Biochemist: The target is a DinB-like domain-containing protein, with this sequence: MDEGALFLKLWEKEAAATRKVLSRIPEGSDYRPDPKSRTAREIAWLIVREEIALGEGLRKGVMEWTEVPAPATMKEVLDAYDRNHDQVTEQFRGLDAARWQTRVPFMYGGQQVMNETASDNGFGFLLDIIHHRGQLSTYLRPMGAKVPQIYGPSADEPM

The starting minibinder is: MTLLEELKQYTDDPREQKMLAARMLAEVKRNKGGSEDDEKKFQDVLKALSQLSKESDDSDSRYIFYAIFYN

Predicted starting complex, target first:
């Protein structure tokens, strides 16, 4: 299985769990476990921005990261996720196998700071999204929300 | 003297240079308050990272990625 096909398989399998976690974040919460931590809304927005940046970056052959403040509401964050997720997935499907092996410059603050392959960028972002989704899962109960089934039952969703 | 020149005087190991610059990026991002001094520090670190990335493309990119996306 080529790297692009493997990436898409994992990307599509993980999407439902990501969406479930995002959907459980209560509106209006400014919860964070520590002053040095991001809020739940900020982490959710990071996931949205990572999906968009990855899809556009691989499509056009240059990754660009720009800090964009989170919208004021979780409704806006979740709407943005829903508006963009399928398009991002189609951007990956539009790449032939050879494109996944090409180098993609990574621009941050006007500087090229990395130059990894499309597949390295893809898996790197997927793993980061999963990591931050895991962070968010731990935020849910302190916010009064329930942890969804992700890879199997949770104490809040046993069956 | 530029930040890159300072890093190179501190160590001649390219991996250590890149790791130190990435740690500095994480610190300046965390402490960035929006002043002109904060923006200058941020840009100085990015310029150093950019040059170090051109000089080496080994596994050190992982530390830069984490400095951008991890808290």
């Amino acid at each position: 299985m080529d790297e692009g096909a493997l990436f898409l398989k994992l990307w599509e399998k993980e999407a439902a769990a990501t969406r479930k976690v995002l959907s459980r974040i209560p509106e209006g919460s400014d919860y964070r476990p520590d002053p040095k931590s991001r809020t739940a809304r900020e982490i959710a927005w990071l996931i949205v921005r990572e999906e968009i940046a990855l899809g556009e970056g691989l499509r056009k052959g240059v990754m660009e990261w720009t800090e964009v403040p989170a919208p004021a509401t979780m409704k806006e964050v979740l709407d943005a996720y829903d508006r963009n997720h399928d398009q991002v997935t189609e951007q990956f499907r539009g790449l032939d196998a050879a494109r996944w092996q090409t180098r993609v410059p990574f621009m941050y603050g006007g500087q090229q700071v990395m130059n990894e392959t499309a597949s390295d960028n893809g898996f790197g972002f997927l793993l980061d999204i999963i990591h931050h989704r895991g962070q968010l899962s731990t935020y849910l109960r302190p916010m009064g929300a329930k942890v969804p089934q992700i890879y199997g039952p949770s104490a809040d969703e046993p069956m | 003297m530029t930040l890159l020149e300072e890093l190179k005087q501190y160590t001649d190991d390219p991996r250590e240079q890149k790791m130190l610059a990435a740690r500095m990026l994480a610190e300046v991002k965390r402490n960035k308050g929006g002043s002109e001094d904060d923006e200058k520090k941020f840009q100085d670190v990015l310029k150093a990272l950019s040059q170090l990335s051109k000089e080496s493309d080994d596994s050190d990119s992982r530390y830069i990625f984490y400095a951008i996306f991890y808290n």

Structural biologist: All structures and outcomes here are computed predictions rather than measurements, so real binding may differ.

Biochemist: Do the binder mutations L to Y at position 46 and F to S at position 65 improve recognition of the target?

Structural biologist: No, predicted recognition worsens greatly. Originally, the binder's L46 rests against target Y108, G109 and Q111, while its F65 covers target M114, G124, F125 and D128. The mutant cannot be placed reliably on the target. Crowding at 46 or losing the ring at 65 could be responsible, and the starting sequence remains the working design.

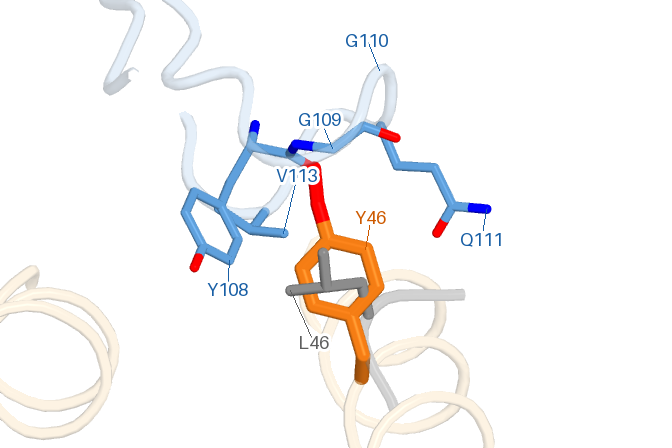
L to Y at binder position 46, with the old side chain gray, the new one orange, and target Y108, G109, G110, Q111 and V113 blue. Only one of the repeated predictions is pictured each time, with dashes for its possible hydrogen bonds; only those that persist from model to model count as bonds in the text.

Biochemist: Up, down or flat: how does L to I at position 49 affect binding?

Structural biologist: Up, in the prediction, and I49 joins the working design. Leucine in this third-helix position only grazes target V113, whereas isoleucine settles against it. Branching nearer the backbone may suit that small hydrophobic surface. Elsewhere, binder D58 meets target N115, though binder F69 loses a backbone hydrogen bond to target H132 and binder Y70 leaves target D128.

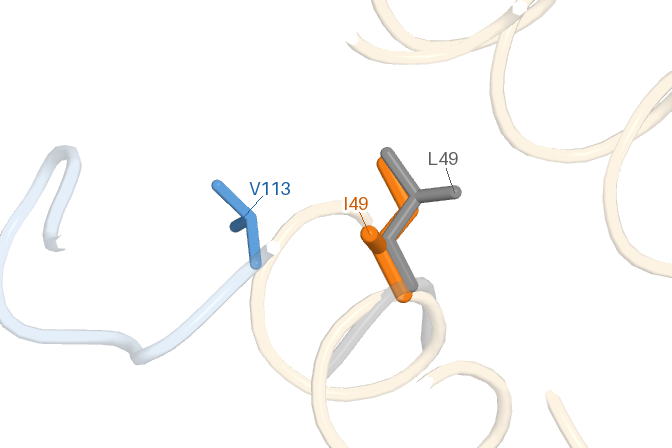
L to I at position 49, beside target V113.

Biochemist: What verdict would you give K to R at position 29?

Structural biologist: Neutral; predicted binding is about flat, so lysine stays. In the second helix, K29 forms a salt bridge with target E67 and leans on target Y108. Arginine instead lies near the target's similarly charged R38, and binder L25 loses touch with Y108. Binder K32 takes over the bridge to E67, which may compensate.

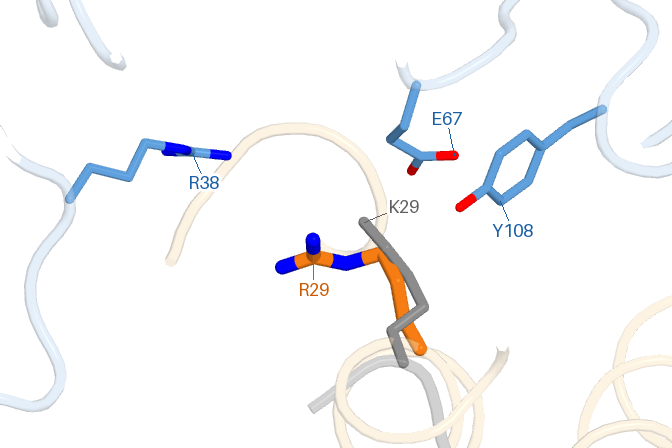
K to R at position 29, with target R38, E67 and Y108.

Biochemist: Does recognition improve with S to W at position 61 plus F to Q at position 69?

Structural biologist: No, it is predicted to be far worse, and neither is kept. Both lie in the fourth helix. Tryptophan retains serine's contacts with target M114 and E116 and adds N121, G124 and F125. Glutamine hydrogen-bonds to target D128 and H132, but gives up phenylalanine's packing against E50, W65, F106 and F125. Leaving that largely aromatic pocket may outweigh the gains, though this round cannot separate the mutations.

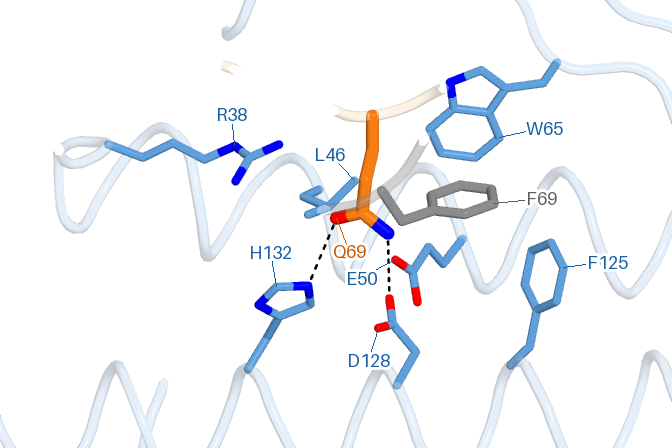
F to Q at position 69, among target residues including E50, W65, F125, D128 and H132.

Biochemist: Is binding up, down or flat with K to L at position 18 and K to R at position 29?

Structural biologist: Up, as modelled, and both enter the working design. Position 18, in the second helix, has no lasting target contact before or after. R29 again trades target E67 and Y108 for proximity to R38. Since that mutation alone is neutral, L18 seems to matter, by itself or together with R29. Leucine might stabilize the helix, but the contacts don't explain the gain.

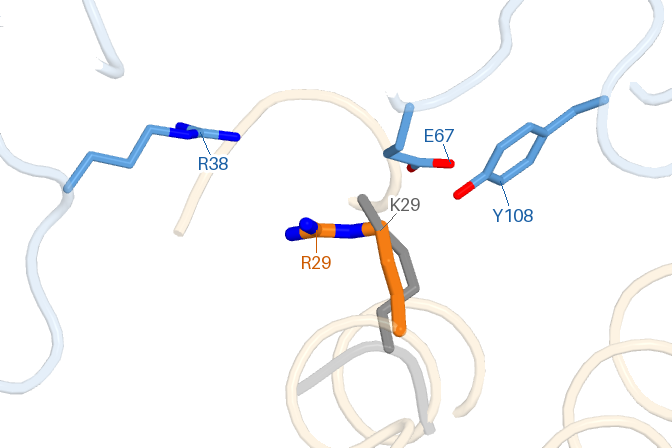
K to R at position 29, shown with target R38, E67 and Y108.

Biochemist: What is your verdict on S to A at position 50?

Structural biologist: Neutral; expected binding hardly moves, and serine stays. From the third helix, S50 hydrogen-bonds to the backbone of target Q112, while alanine merely brushes Q111 and Q112. The bond appears dispensable, perhaps because water can replace it.

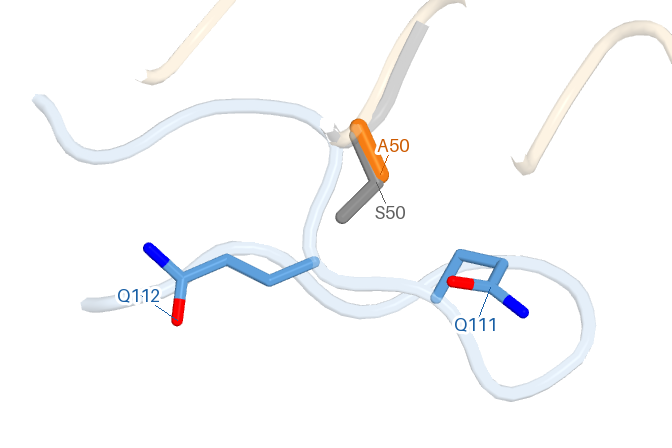
S to A at position 50, beside target Q111 and Q112.

Biochemist: Take L to I at position 46, S to Y at position 61, I to V at position 68 and N to E at position 71. Is recognition better?

Structural biologist: No, predicted recognition falls sharply, and the set is dropped. Binder residue 46 swaps target G109 for V113, and residue 61 loses target E116. The smaller V68 still touches target W65 and Y108. At the binder's tail, E71 adds a salt bridge with target R38, but binder D58 loses its bridge to target R103. Altered packing may contribute, though no single mutation can be blamed.

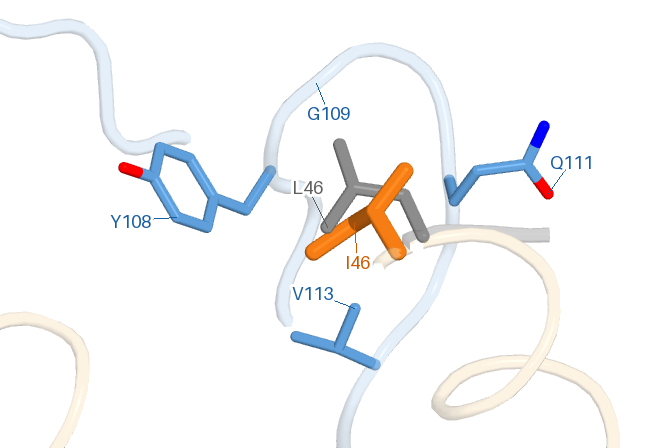
L to I at position 46, with target Y108, G109, Q111 and V113.

Biochemist: Up, down or flat for Y to G at position 70?

Structural biologist: Roughly flat, by prediction, so tyrosine stays. In the binder's terminal loop, Y70 lies against target H131 and H132. Glycine gives that up and makes a backbone hydrogen bond to target R38. Either the ring contributes little or the new bond offsets its removal.

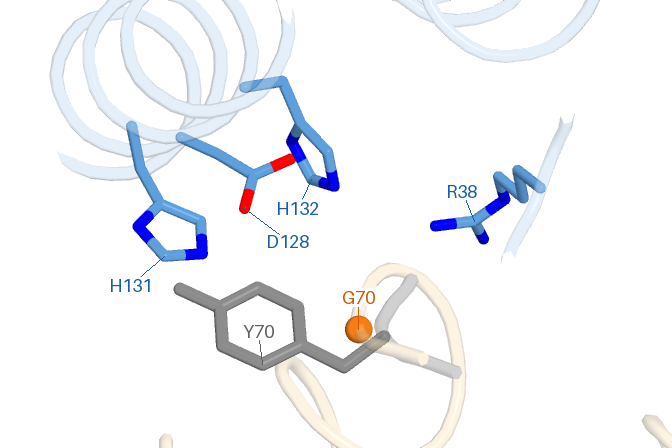
Y to G at position 70, with target R38, D128, H131 and H132.

Biochemist: How would you judge S to F at position 61 with N to Y at position 71?

Structural biologist: Unfavourable; computed binding drops a long way, and neither is retained. F61 touches target M114 and E116 just as serine does, but Y71 loses asparagine's contact with target R38. Binder D58 also loses its bridge to target R103, although binder R29 gains target E67 and Y108. A loosened tail or excess bulk at 61 could account for the drop.

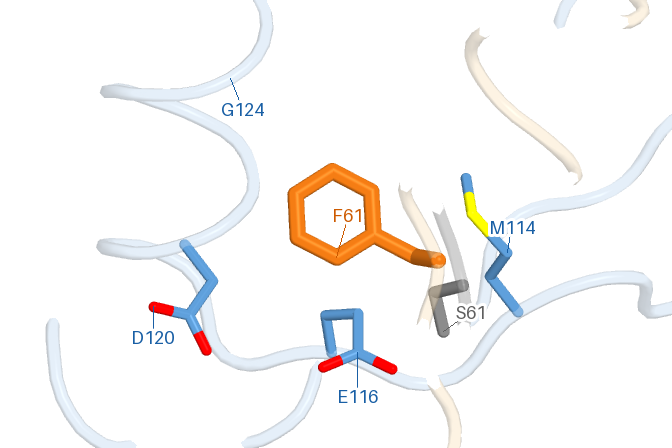
S to F at position 61, with target M114, E116, D120 and G124.

Biochemist: Does F to I at position 69 improve recognition?

Structural biologist: No, modelled recognition worsens, so phenylalanine stays. Isoleucine preserves the backbone hydrogen bond to target R38, still touches W65 and reaches the target's own L46, but loses E50, F106 and F125. Being hydrophobic is apparently not enough here: a broad, flat ring probably fits those aromatic neighbours better.

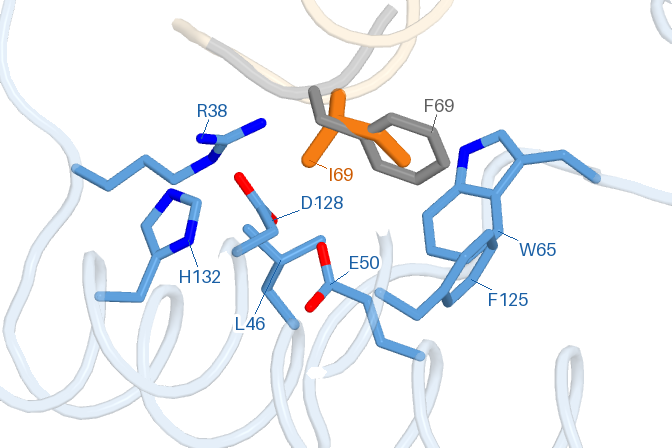
F to I at position 69, among target residues including R38, L46, E50, W65 and F125.

Biochemist: Which way does binding go with L to T at position 46 and F to L at position 65?

Structural biologist: Far down, in the prediction, leaving the working design unchanged. Threonine keeps target Q111 but loses Y108 and G109. Leucine at 65 keeps target M114 and meets G124, but loses F125 and D128. Both side chains shrink and part from a target aromatic ring, so reduced hydrophobic burial is a plausible cause, with each one's share unknown.

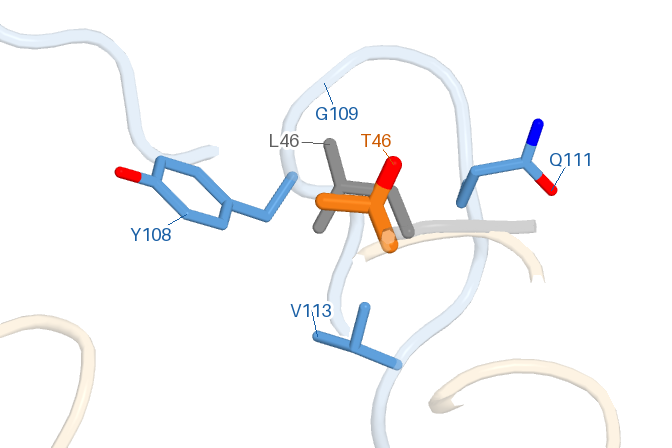
L to T at position 46, with target Y108, G109, Q111 and V113.

Biochemist: What verdict goes to S to H at position 61 with F to D at position 69?

Structural biologist: Unfavourable; predicted binding is much weaker, and both are discarded. Histidine retains target M114 but loses E116. Aspartate hydrogen-bonds to target H132, yet abandons the aromatic packing and brings negative charge near target E50 and D128. Repulsion and an underfilled pocket probably hurt, although H61 may contribute too.

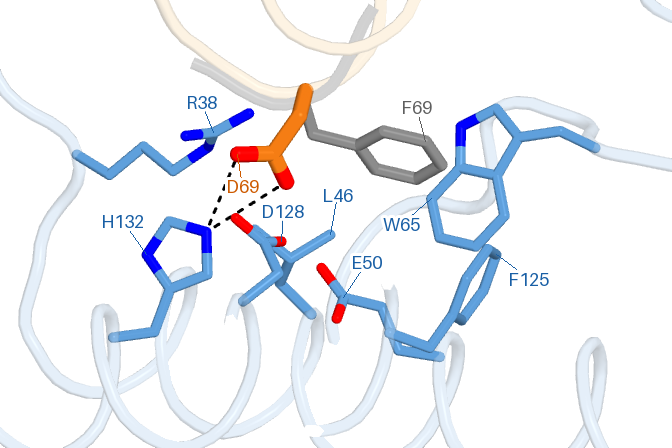
F to D at position 69, among target residues including E50, W65, D128 and H132.

Biochemist: Is the target recognized better with R to F at position 29?

Structural biologist: No, recognition is expected to be far worse, so arginine stays. Phenylalanine removes the like-charge pairing with target R38 and rests on target Y108, while binder L25 loses its contact there. That loss also occurs in the neutral round at position 29, so the contacts don't explain so large a drop.

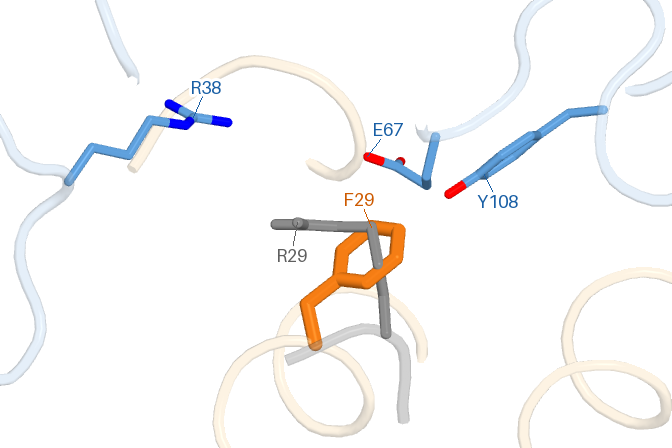
R to F at position 29, with target R38, E67 and Y108.

Biochemist: Up, down or flat with S to I at position 61?

Structural biologist: Essentially flat, as computed, and serine remains. Either side chain touches target M114 and E116, and a new salt bridge from binder R62 to E116 brings no clear benefit. The position apparently tolerates some added bulk, so its role in the earlier combinations stays uncertain.

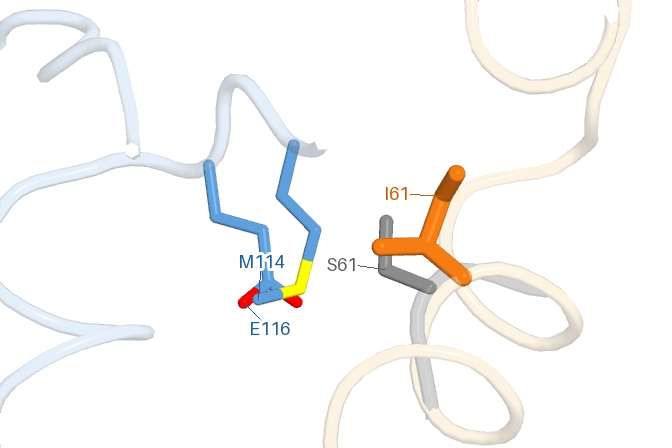
S to I at position 61, beside target M114 and E116.

Biochemist: And your verdict on S to N at position 53?

Structural biologist: Unfavourable; predicted binding goes down, and serine is kept. S53, in the third helix, only skims target Q112 and V113. Asparagine hydrogen-bonds to the V113 backbone, and binder S61 gains a bond to target E116. Those contacts don't explain the decline; perhaps ordering and desolvating the amide costs more than it returns.

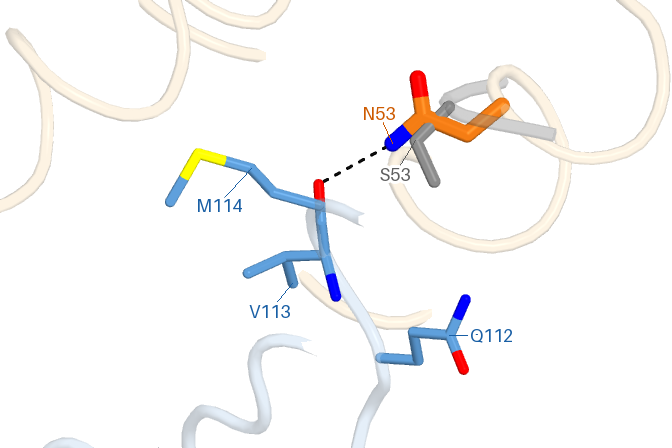
S to N at position 53, with target Q112, V113 and M114.

Biochemist: Does recognition improve with K to R at position 8, M to R at position 19, M to E at position 24 and I to V at position 64?

Structural biologist: Yes, predicted recognition improves, and all four are carried forward. Positions 8, 19 and 24, in the first two helices, make no persistent target contact either way. V64, in the fourth helix, sits against target V113 and M114 as isoleucine does, and binder S53 gains a hydrogen bond to the V113 backbone. The binder may fold or seat itself better, but no individual mutation can take the credit.

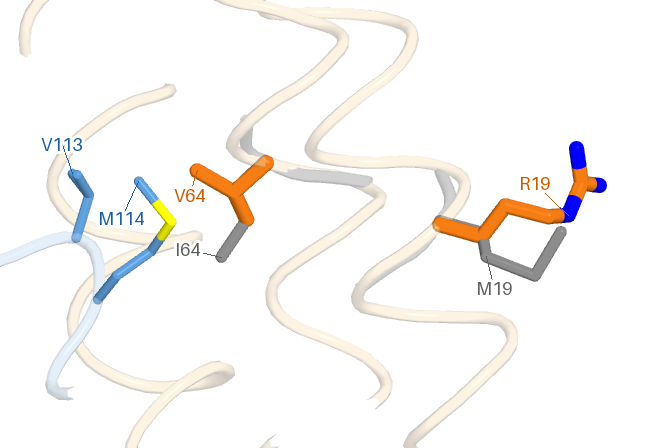
I to V at position 64 and M to R at position 19, with target V113 and M114.

Biochemist: Which design comes out best overall?

Structural biologist: That one, which is predicted to bind far better than the start: MTLLEELRQYTDDPREQLRLAARELAEVRRNKGGSEDDEKKFQDVLKAISQLSKESDDSDSRYVFYAIFYN

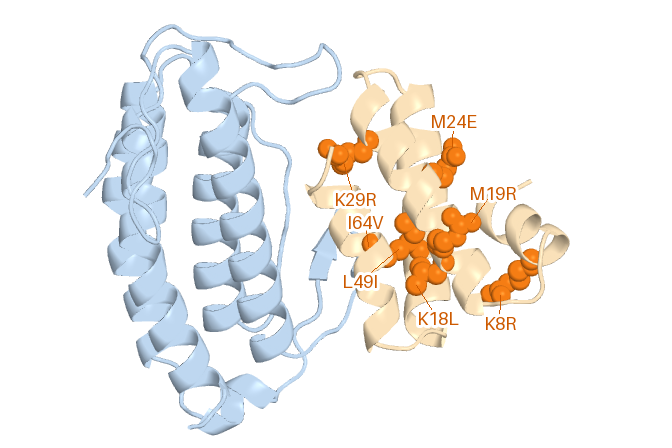
The final complex, with the target pale blue, the binder pale orange and side chains that differ from the start as orange spheres.

Biochemist: So what does this target want from a binder?

Structural biologist: The predictions favour well-fitted hydrophobic packing from the third and fourth helices. The clearest preferences are phenylalanine at 69, against target W65, F106 and F125, and isoleucine at 49, against target V113. They also favour keeping leucine at 46 by target Y108 and phenylalanine at 65 by target M114 and F125, though that evidence comes from combined mutations. Binder V64 and I68 extend this nonpolar face.

Around it, binder Q43, S50 and S53 hydrogen-bond to the target backbone, D58 pairs with target R103, and N71 lies against target R38. Serine fares better than asparagine at 53, while alanine at 50, isoleucine at 61 and glycine at 70 are each tolerated.

The predictions argue against nonaromatic replacements at 69, phenylalanine at 29, and shrinking 46 and 65 together. Rings at 61 deserve caution, since they appear only in combinations that fare badly. Above all, the predictions favour preserving the packing against the target's aromatic residues over trading it for extra polar contacts.